Scientist: The target is a PadR family transcriptional regulator from Salisediminibacterium: MTRFQQGRHTSAFILLLLNDGPAYGGQLLSRLDDELPWNPIDSPSLYRTLKQLEEAGDVTSEWVQAGDDRPVKWYRLTETGRSTLQAFHEDIRLRAMNLRYFLDKYEQQKEDPE

The starting nanobody, numbered sequentially along the chain, is: QVQLQESGGGLEQPGGSLRLSCATSGVTGDINLMGWYRQAPGKQRELVATFVGGDRPFYADFVEGRFTISRDNAKNTVYLQMNGLRPEDTAVYYCHALIDDEETGGEVHYWGQGTQVTVSS

In silico complex, binder last:
């Protein structure tokens, strides 16, 4: 049975959330679960994408240790990451325009008596 | 399998021009980004230019109108025309694609091997 996974936009949502400030992976995953109406992004996908974004220079990371606690890896948006986020905004804006048209057209058809 | 192969790098003087090419193959799925990053010695990679929305160019601010991204779909090739080259443009330039595909379990960033651009000071 084939899963439908088109358009998850994992990189875009990670950069969007980091635009609010630094976070560690667990916070990002928790925010995705809380804030997206329907979250298609799981933990393996999140951490794989964070690694790829760091390789791209869109984010940086730092291990932070408080006292004797285990260190936690914090991620931060870079200047190039802000530029990449702008590219994602334009890409997603264009895609959303067509989806909005579909929804409006469908709803108008339901309202027209025949 | 996705393959990206750059060519066209070289040595130029300030104000000079170069045209980079990226031959693409094996591309299936939903292409989110297709374009170019660069990495100068001792620095992180940074976005230069990319197609968004399938065919719309997007440029990082530092490009300042000097570079033009284009493509030839019949040849499966993406280009970066670089004009007005400056010493700070010295870097390895990487072809990049961000592709969402069910067979890869979702979104993956793909990179070419890089092509060196050197602008003398």
């Amino acid at each position: 049975m084939t899963r439908f996974q088109q358009g998850r936009h994992t990189s875009a949502f990670i950069l969007l959330l980091l635009n609010d400030g630094p976070a560690y992976g667990g916070q990002l995953l928790s925010r995705l679960d809380d804030e997206l109406p329907w979250n298609p992004i799981d933990s393996p996908s999140l951490y794989r994408t964070l690694k790829q974004l760091e390789e791209a220079g869109d984010v940086t990371s730092e291990w932070v240790q408080a006292g004797d606690d285990r260190p936690v890896k914090w991620y931060r948006l870079t200047e190039t990451g802000r530029s990449t986020l702008q590219a994602f905004h334009e890409d997603i804006r264009l895609r959303a325009m067509n989806l909005r048209y579909f929804l409006d057209k469908y709803e108008q058809q339901k309202e027209d008596p025949e | 399998q996705v393959q990206l192969q750059e060519s066209g790098g070289g040595l130029e003087q300030p104000g000079g021009s170069l045209r980079l090419s990226c031959a693409t193959s094996g591309v299936t799925g939903d292409i989110n980004l297709m374009g170019w990053y660069r990495q100068a010695p001792g620095k992180q990679r940074e976005l230069v230019a990319t197609f968004v929305g399938g065919d719309r160019p997007f440029y990082a601010d530092f490009v300042e109108g000097r570079f033009t991204i284009s493509r030839d779909n019949a040849k499966n090739t993406v280009y970066l025309q670089m004009n007005g080259l400056r010493p700070e443009d010295t870097a390895v330039y990487y072809c990049h694609a961000l592709i969402d595909d069910e067979e890869t379990g979702g979104e993956v960033h793909y990179w070419g091997q890089g092509t060196q651009v050197t602008v003398s000071s």

Colleague: All structures and binding changes here are computed predictions, unconfirmed by measurement.

Scientist: Binder Phe58, in CDR2, rests against target Gln86 and Ala87. How does F58D alter recognition?

Colleague: Predicted recognition worsens sharply, and no reliable pose emerges. A short, charged side chain probably cannot replace the ring's packing on this helix.

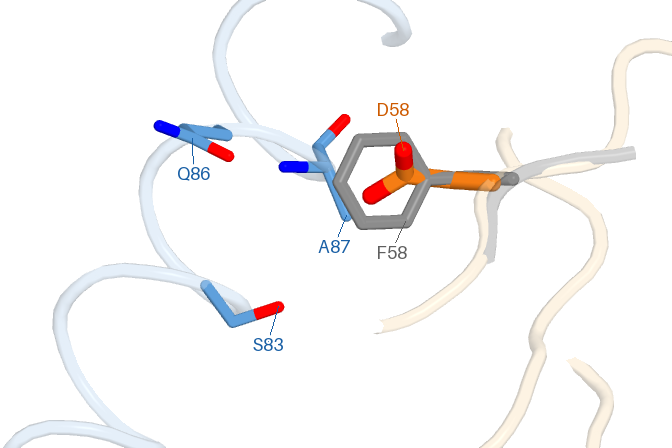
F58D overlaid on the parent pose near target Gln86 and Ala87, with the old side chain gray, the new orange and target residues blue. The close-ups each come from a single predicted structure, whose polar contacts are dashed; the text counts only contacts that most of the models share.

Scientist: Next come G53A, R56L, D100L and T104P. In order, the old residues meet target Asp91, Leu94, the Arg8 backbone and, faintly, Arg48. Does this variant gain or lose affinity?

Colleague: It loses much of its predicted affinity. Binder Leu100 lies against target Gly7 but cannot keep aspartate's hydrogen bond, and Leu56 only grazes the target. Either loss may contribute.

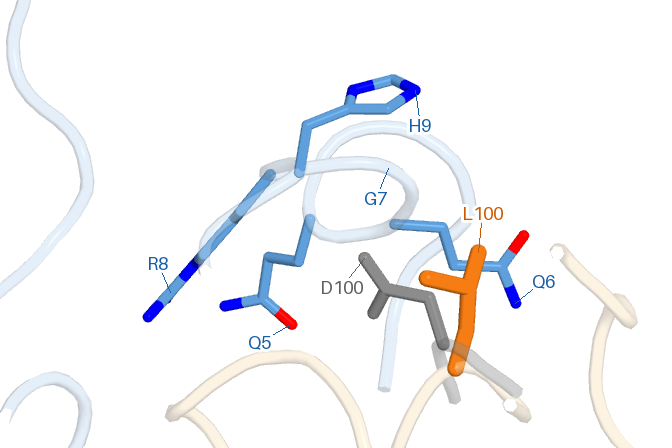
D100L beside target Gly7 and Arg8.

Scientist: Consider N32D, G53S, E102P and H109D. Binder Gly53 hydrogen-bonds to target Asp91, and His109 to target Ser11 and Gln52; the other two make glancing contacts. Does binding match, exceed or fall short of the parent sequence's?

Colleague: It is predicted to fall far short. With four substitutions and no dependable pose, the cause stays unclear.

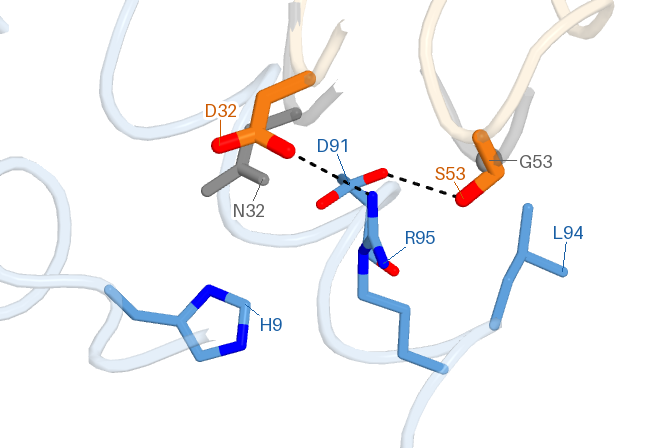
G53S and N32D near target Asp91 and Arg95.

Scientist: Binder Val108, in CDR3, just brushes target Arg48 and Gln52. Does V108N improve complementarity?

Colleague: Yes, predicted binding improves, and this becomes the parent sequence. The amide hydrogen-bonds to target Gln52, while binder Glu107 gains a bond to the target's Thr10 backbone. A polar group seems to suit these polar neighbours.

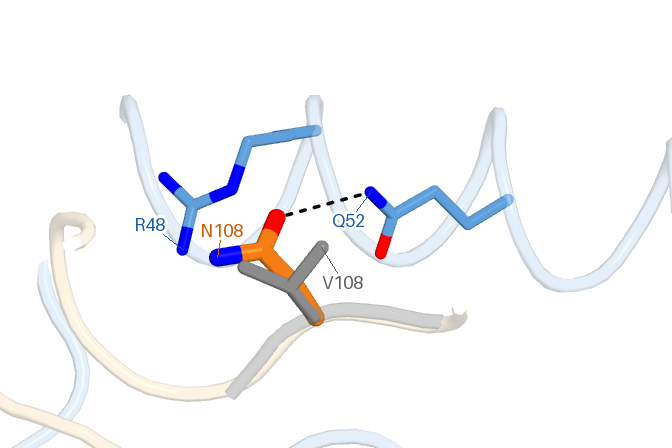
V108N beside target Arg48 and Gln52.

Scientist: How do N32D, F58Y, E107M and H109V affect recognition? The old residues contact target Arg95, Gln86/Ala87, Thr10/Ser11 and Ser11/Gln52, respectively.

Colleague: Modelled recognition is much worse, with no convincing pose. Removing both side chains that hydrogen-bond to target Ser11 is one plausible cause.

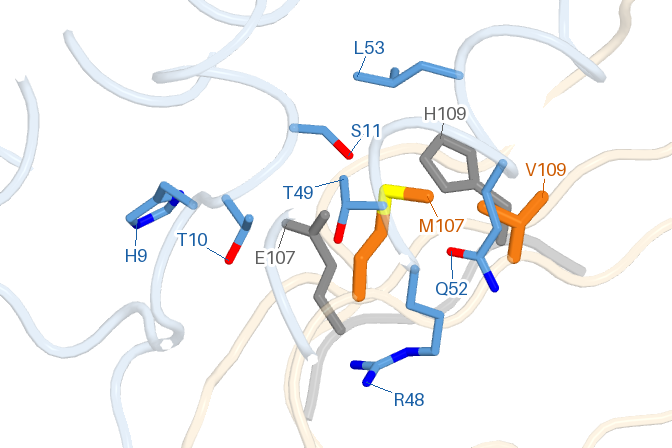
E107M and H109V overlaid on the parent pose near target Thr10, Ser11 and Gln52.

Scientist: Binder Gly53, in CDR2, bonds to target Asp91 through its backbone. Does G53R gain or lose affinity?

Colleague: Predicted affinity drops steeply. The arginine forms a salt bridge with target Asp91 but sits near target Arg95, which loses its bonds to binder Asp30, Ile31 and Asn32. Repulsion between the arginines may outweigh the new bridge.

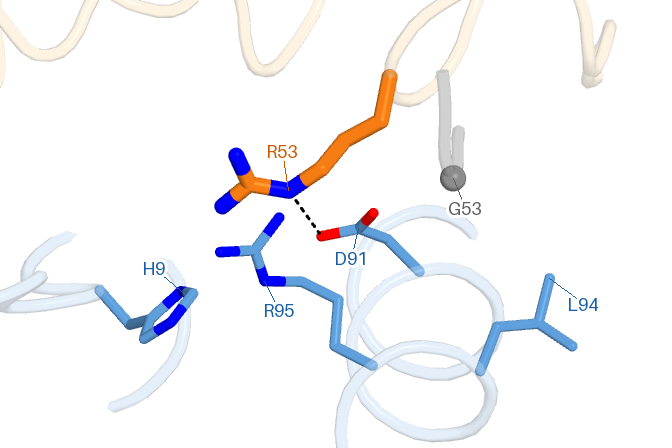
G53R near target Asp91 and Arg95.

Scientist: Take L98F, D101G, E103L and E107V, all in CDR3. Binder Leu98 touches target Phe88, and Glu107 bonds to target Thr10, Ser11 and Arg48; the others lack stable contacts. How does binding compare?

Colleague: It falls far short in the prediction. Binder Phe98 still meets target Phe88, but Val107 only skims target Gln52. Losing glutamate's hydrogen bonds likely contributes.

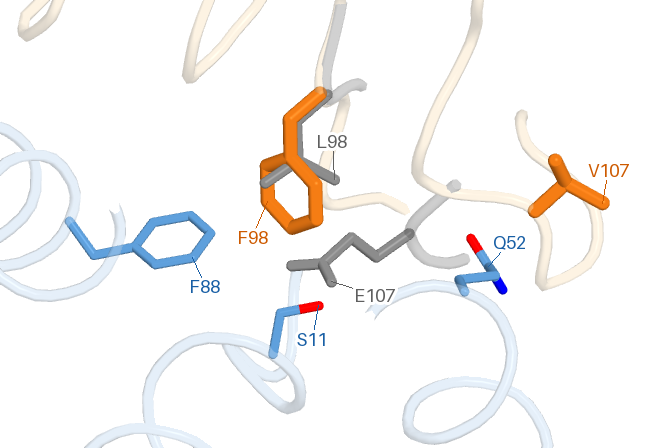
E107V and L98F near target Ser11, Gln52 and Phe88, with the parent overlaid on the variant's pose.

Scientist: Do D30Y, L33I, E107L and N108S improve complementarity? In CDR1, Asp30 pairs with target Arg95 and Leu33 touches target Phe88; the CDR3 pair bonds to target residues including Ser11 and Gln52.

Colleague: No, computed binding worsens greatly, and the pose is uncertain. Disturbing several polar contacts together may be responsible.

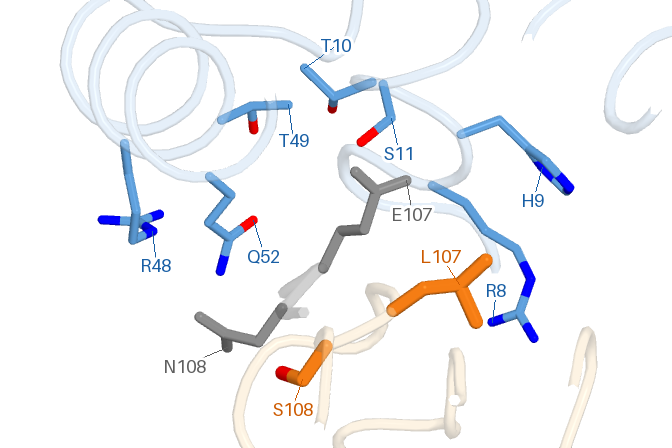
E107L and N108S near target Thr10, Ser11 and Gln52.

Scientist: What do G53Y, T104V, G106N and E107D do to recognition? Binder Gly53 and Glu107 hold target Asp91 and Thr10/Ser11, respectively; the other two have no lasting contacts.

Colleague: Predicted recognition improves, and all four enter the parent sequence. Binder Tyr53 lies against target Asp91, Leu94 and Arg95. Binder Asn106 hydrogen-bonds to target Thr10 and Thr49, and Asp107 preserves the bonds to target Thr10 and Ser11. The added contacts probably help, though no single substitution can be credited.

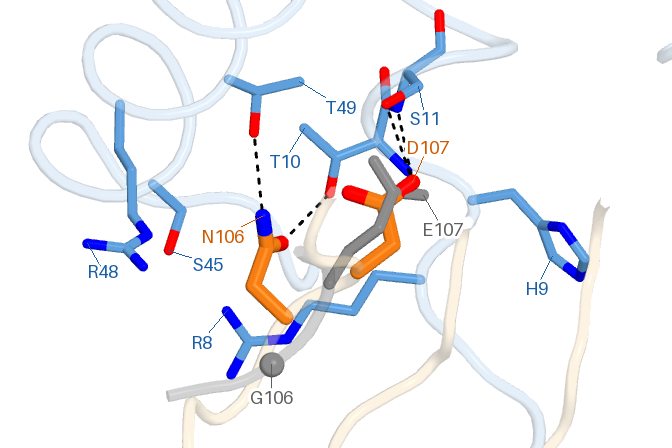
E107D and G106N near target Thr10, Ser11 and Thr49.

Scientist: Does Y53N gain or lose affinity, given the ring's contacts with target Asp91, Leu94 and Arg95?

Colleague: It loses predicted affinity. Asparagine keeps the backbone bond to target Asp91 but packs only against target Leu94, suggesting that the ring's broad surface matters.

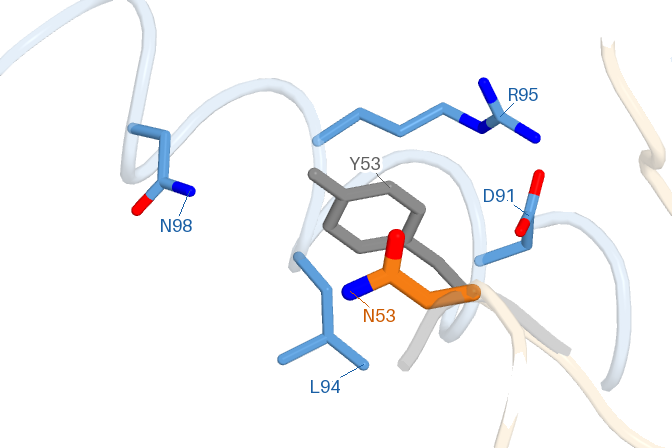
Y53N beside target Asp91, Leu94 and Arg95.

Scientist: Y53F replaces the same tyrosine on that patch. Does it retain, exceed or fall short of the parent sequence's binding?

Colleague: It roughly retains predicted binding, and tyrosine stays. Phenylalanine makes the same contacts, so the hydroxyl appears dispensable.

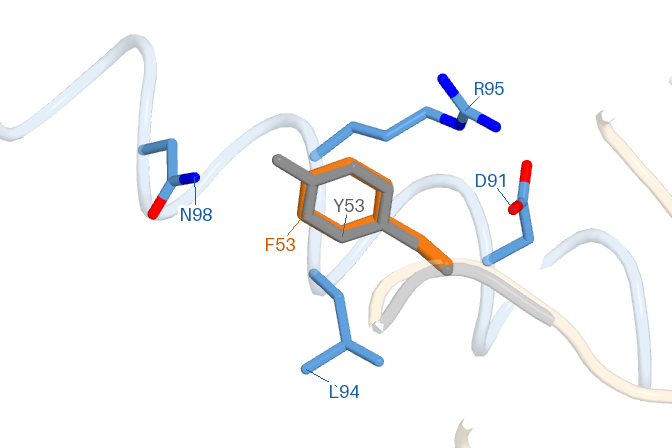
Y53F beside target Asp91, Leu94 and Arg95.

Scientist: Binder Asp107 hydrogen-bonds to the backbone of target Thr10 and Ser11, and to that serine's side chain. Does D107A improve complementarity?

Colleague: No, modelled binding is far weaker. Alanine makes none of those bonds, and two CDR1 links to target Arg95 also disappear. The carboxylate probably anchors CDR3 at the start of a target helix, where backbone NH groups are typically available.

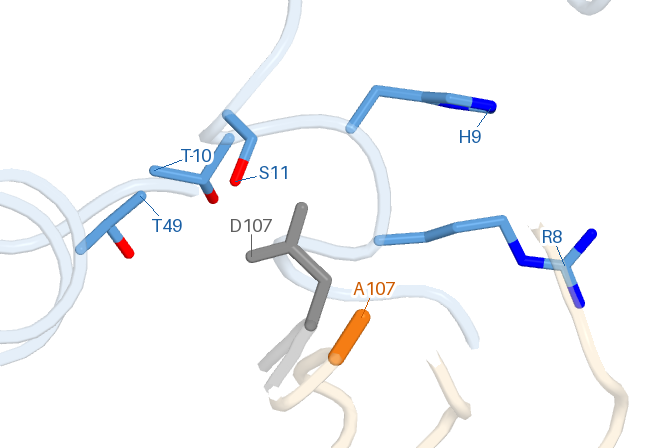
D107A beside target Thr10 and Ser11.

Scientist: How do D30E, Y53A, F58Y and N106Y alter recognition? The old residues' target partners include Arg95, Leu94, Gln86 and Thr10/Thr49, respectively.

Colleague: Predicted recognition deteriorates badly, although binder Tyr58 adds hydrogen bonds to target Ser83 and Gln86. Losing the ring at binder position 53 and asparagine's bonds at 106 may outweigh them.

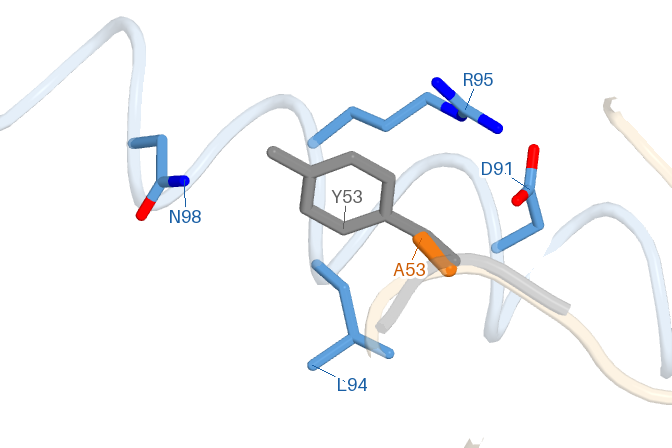
Y53A near target Leu94 and Arg95.

Scientist: Now D30N, F58W, D100E and G105K. In order, the old residues meet target Arg95, Ser83/Gln86/Ala87, Gly7 and Arg8. Is affinity gained or lost?

Colleague: Predicted affinity rises, and all four join the parent sequence. Binder Asn30 hydrogen-bonds to target Arg95, and Glu100 to the backbone of target Arg8 and His9. Binder Trp58 and Lys105 keep their predecessors' partners. A larger ring or longer acid could help, but their effects are not separated.

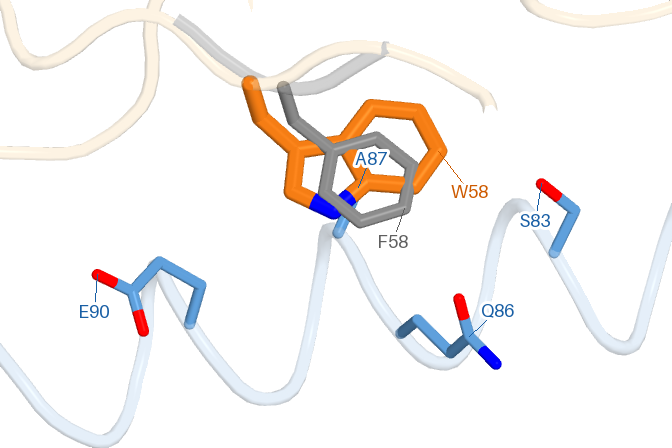
F58W beside target Ser83, Gln86 and Ala87.

Scientist: With R56M, L98H, V104I and D107L, where does binding stand? The old residues touch target Leu94, Phe88, Arg48 (lightly) and Thr10/Ser11, respectively.

Colleague: It is expected to fall far short, and no trustworthy pose emerges. Losing binder Asp107 could suffice, judging by D107A.

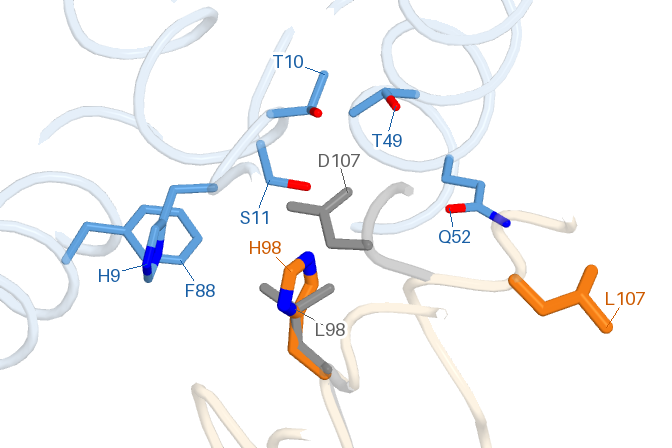
D107L and L98H overlaid on the parent pose near target Thr10, Ser11 and Phe88.

Scientist: Binder Trp58 covers target Ser83, Gln86 and Ala87. Does W58S improve the fit?

Colleague: No, computed binding worsens. Serine scarcely reaches target Ala87 and is presumably too small to cover this helix face.

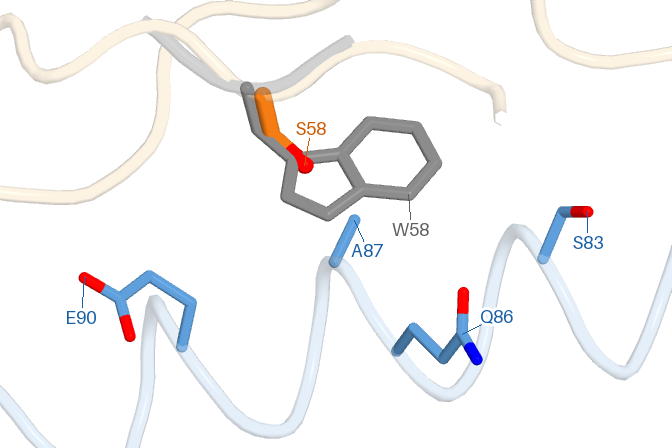
W58S beside target Ser83, Gln86 and Ala87.

Scientist: Binder Val104 only grazes target Arg48. How does V104P change recognition?

Colleague: Predicted recognition worsens greatly. Proline gains a backbone hydrogen bond to target Arg48, but binder Asn106 and Asp107 lose theirs to target Thr10. Its rigid backbone may distort CDR3.

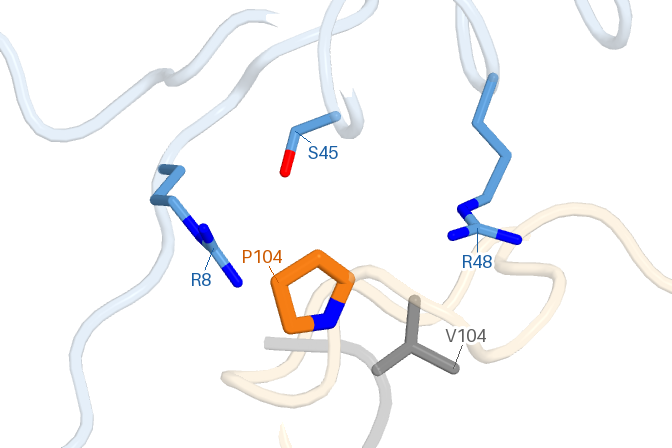
V104P near target Ser45 and Arg48.

Scientist: Do N30H, I31W, N106W and D107Y raise or lower affinity? The CDR1 pair bonds to target Arg95, and the CDR3 pair to target Thr10, Ser11 and Thr49.

Colleague: Predicted affinity falls heavily, with no credible pose. Bulky rings probably disrupt these hydrogen bonds, though individual blame is uncertain.

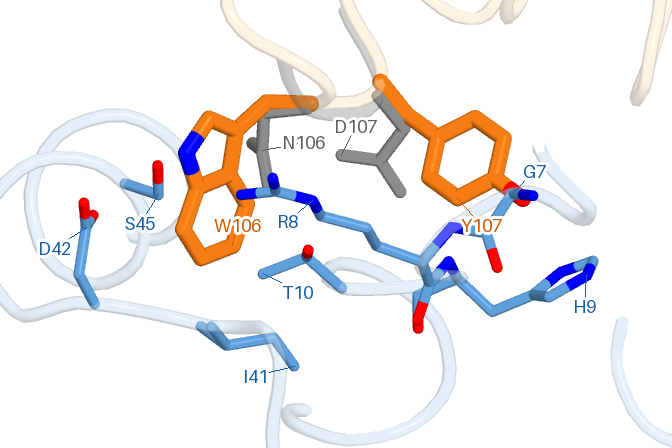
D107Y and N106W overlaid on the parent pose near target Thr10 and Ser45.

Scientist: Which design is best overall?

Colleague: The one carrying D30N, G53Y, F58W, D100E, T104V, G105K, G106N, E107D and V108N, predicted to bind far better than the start: QVQLQESGGGLEQPGGSLRLSCATSGVTGNINLMGWYRQAPGKQRELVATFVYGDRPWYADFVEGRFTISRDNAKNTVYLQMNGLRPEDTAVYYCHALIEDEEVKNDNHYWGQGTQVTVSS

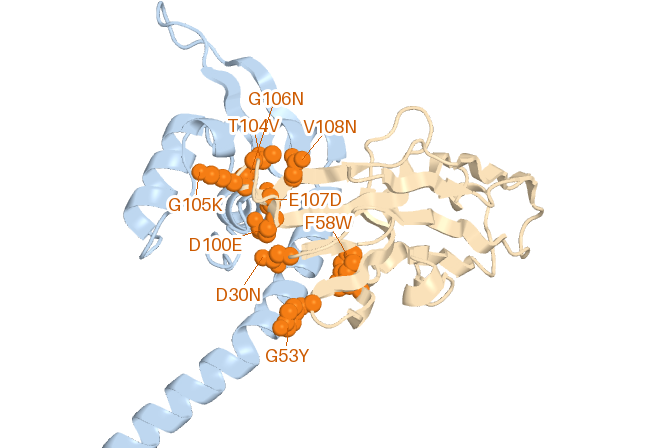
The final complex, with the target pale blue, the binder pale orange and substituted side chains as orange spheres.

Scientist: What does this target want from a binder?

Colleague: The predictions favor an acid at binder position 107, hydrogen-bonding to target Thr10 and Ser11. They also favor two aromatic rings in CDR2: tyrosine or phenylalanine at 53 against target Leu94 and Arg95, and tryptophan or phenylalanine at 58 across target Ser83, Gln86 and Ala87. Asparagine at binder position 108 suits target Gln52.

Binder Glu100 and Asn106 supply further hydrogen bonds, though their support comes only from combined substitutions. Around these, CDR1 bonds to target Arg95, and binder Leu33 and Leu98 rest on target Phe88.

In the binder, the predictions argue against nonpolar residues at 107, aspartate or serine at 58, arginine or asparagine at 53, and proline at 104. A new contact seems of little use if it costs the hydrogen bonds nearby.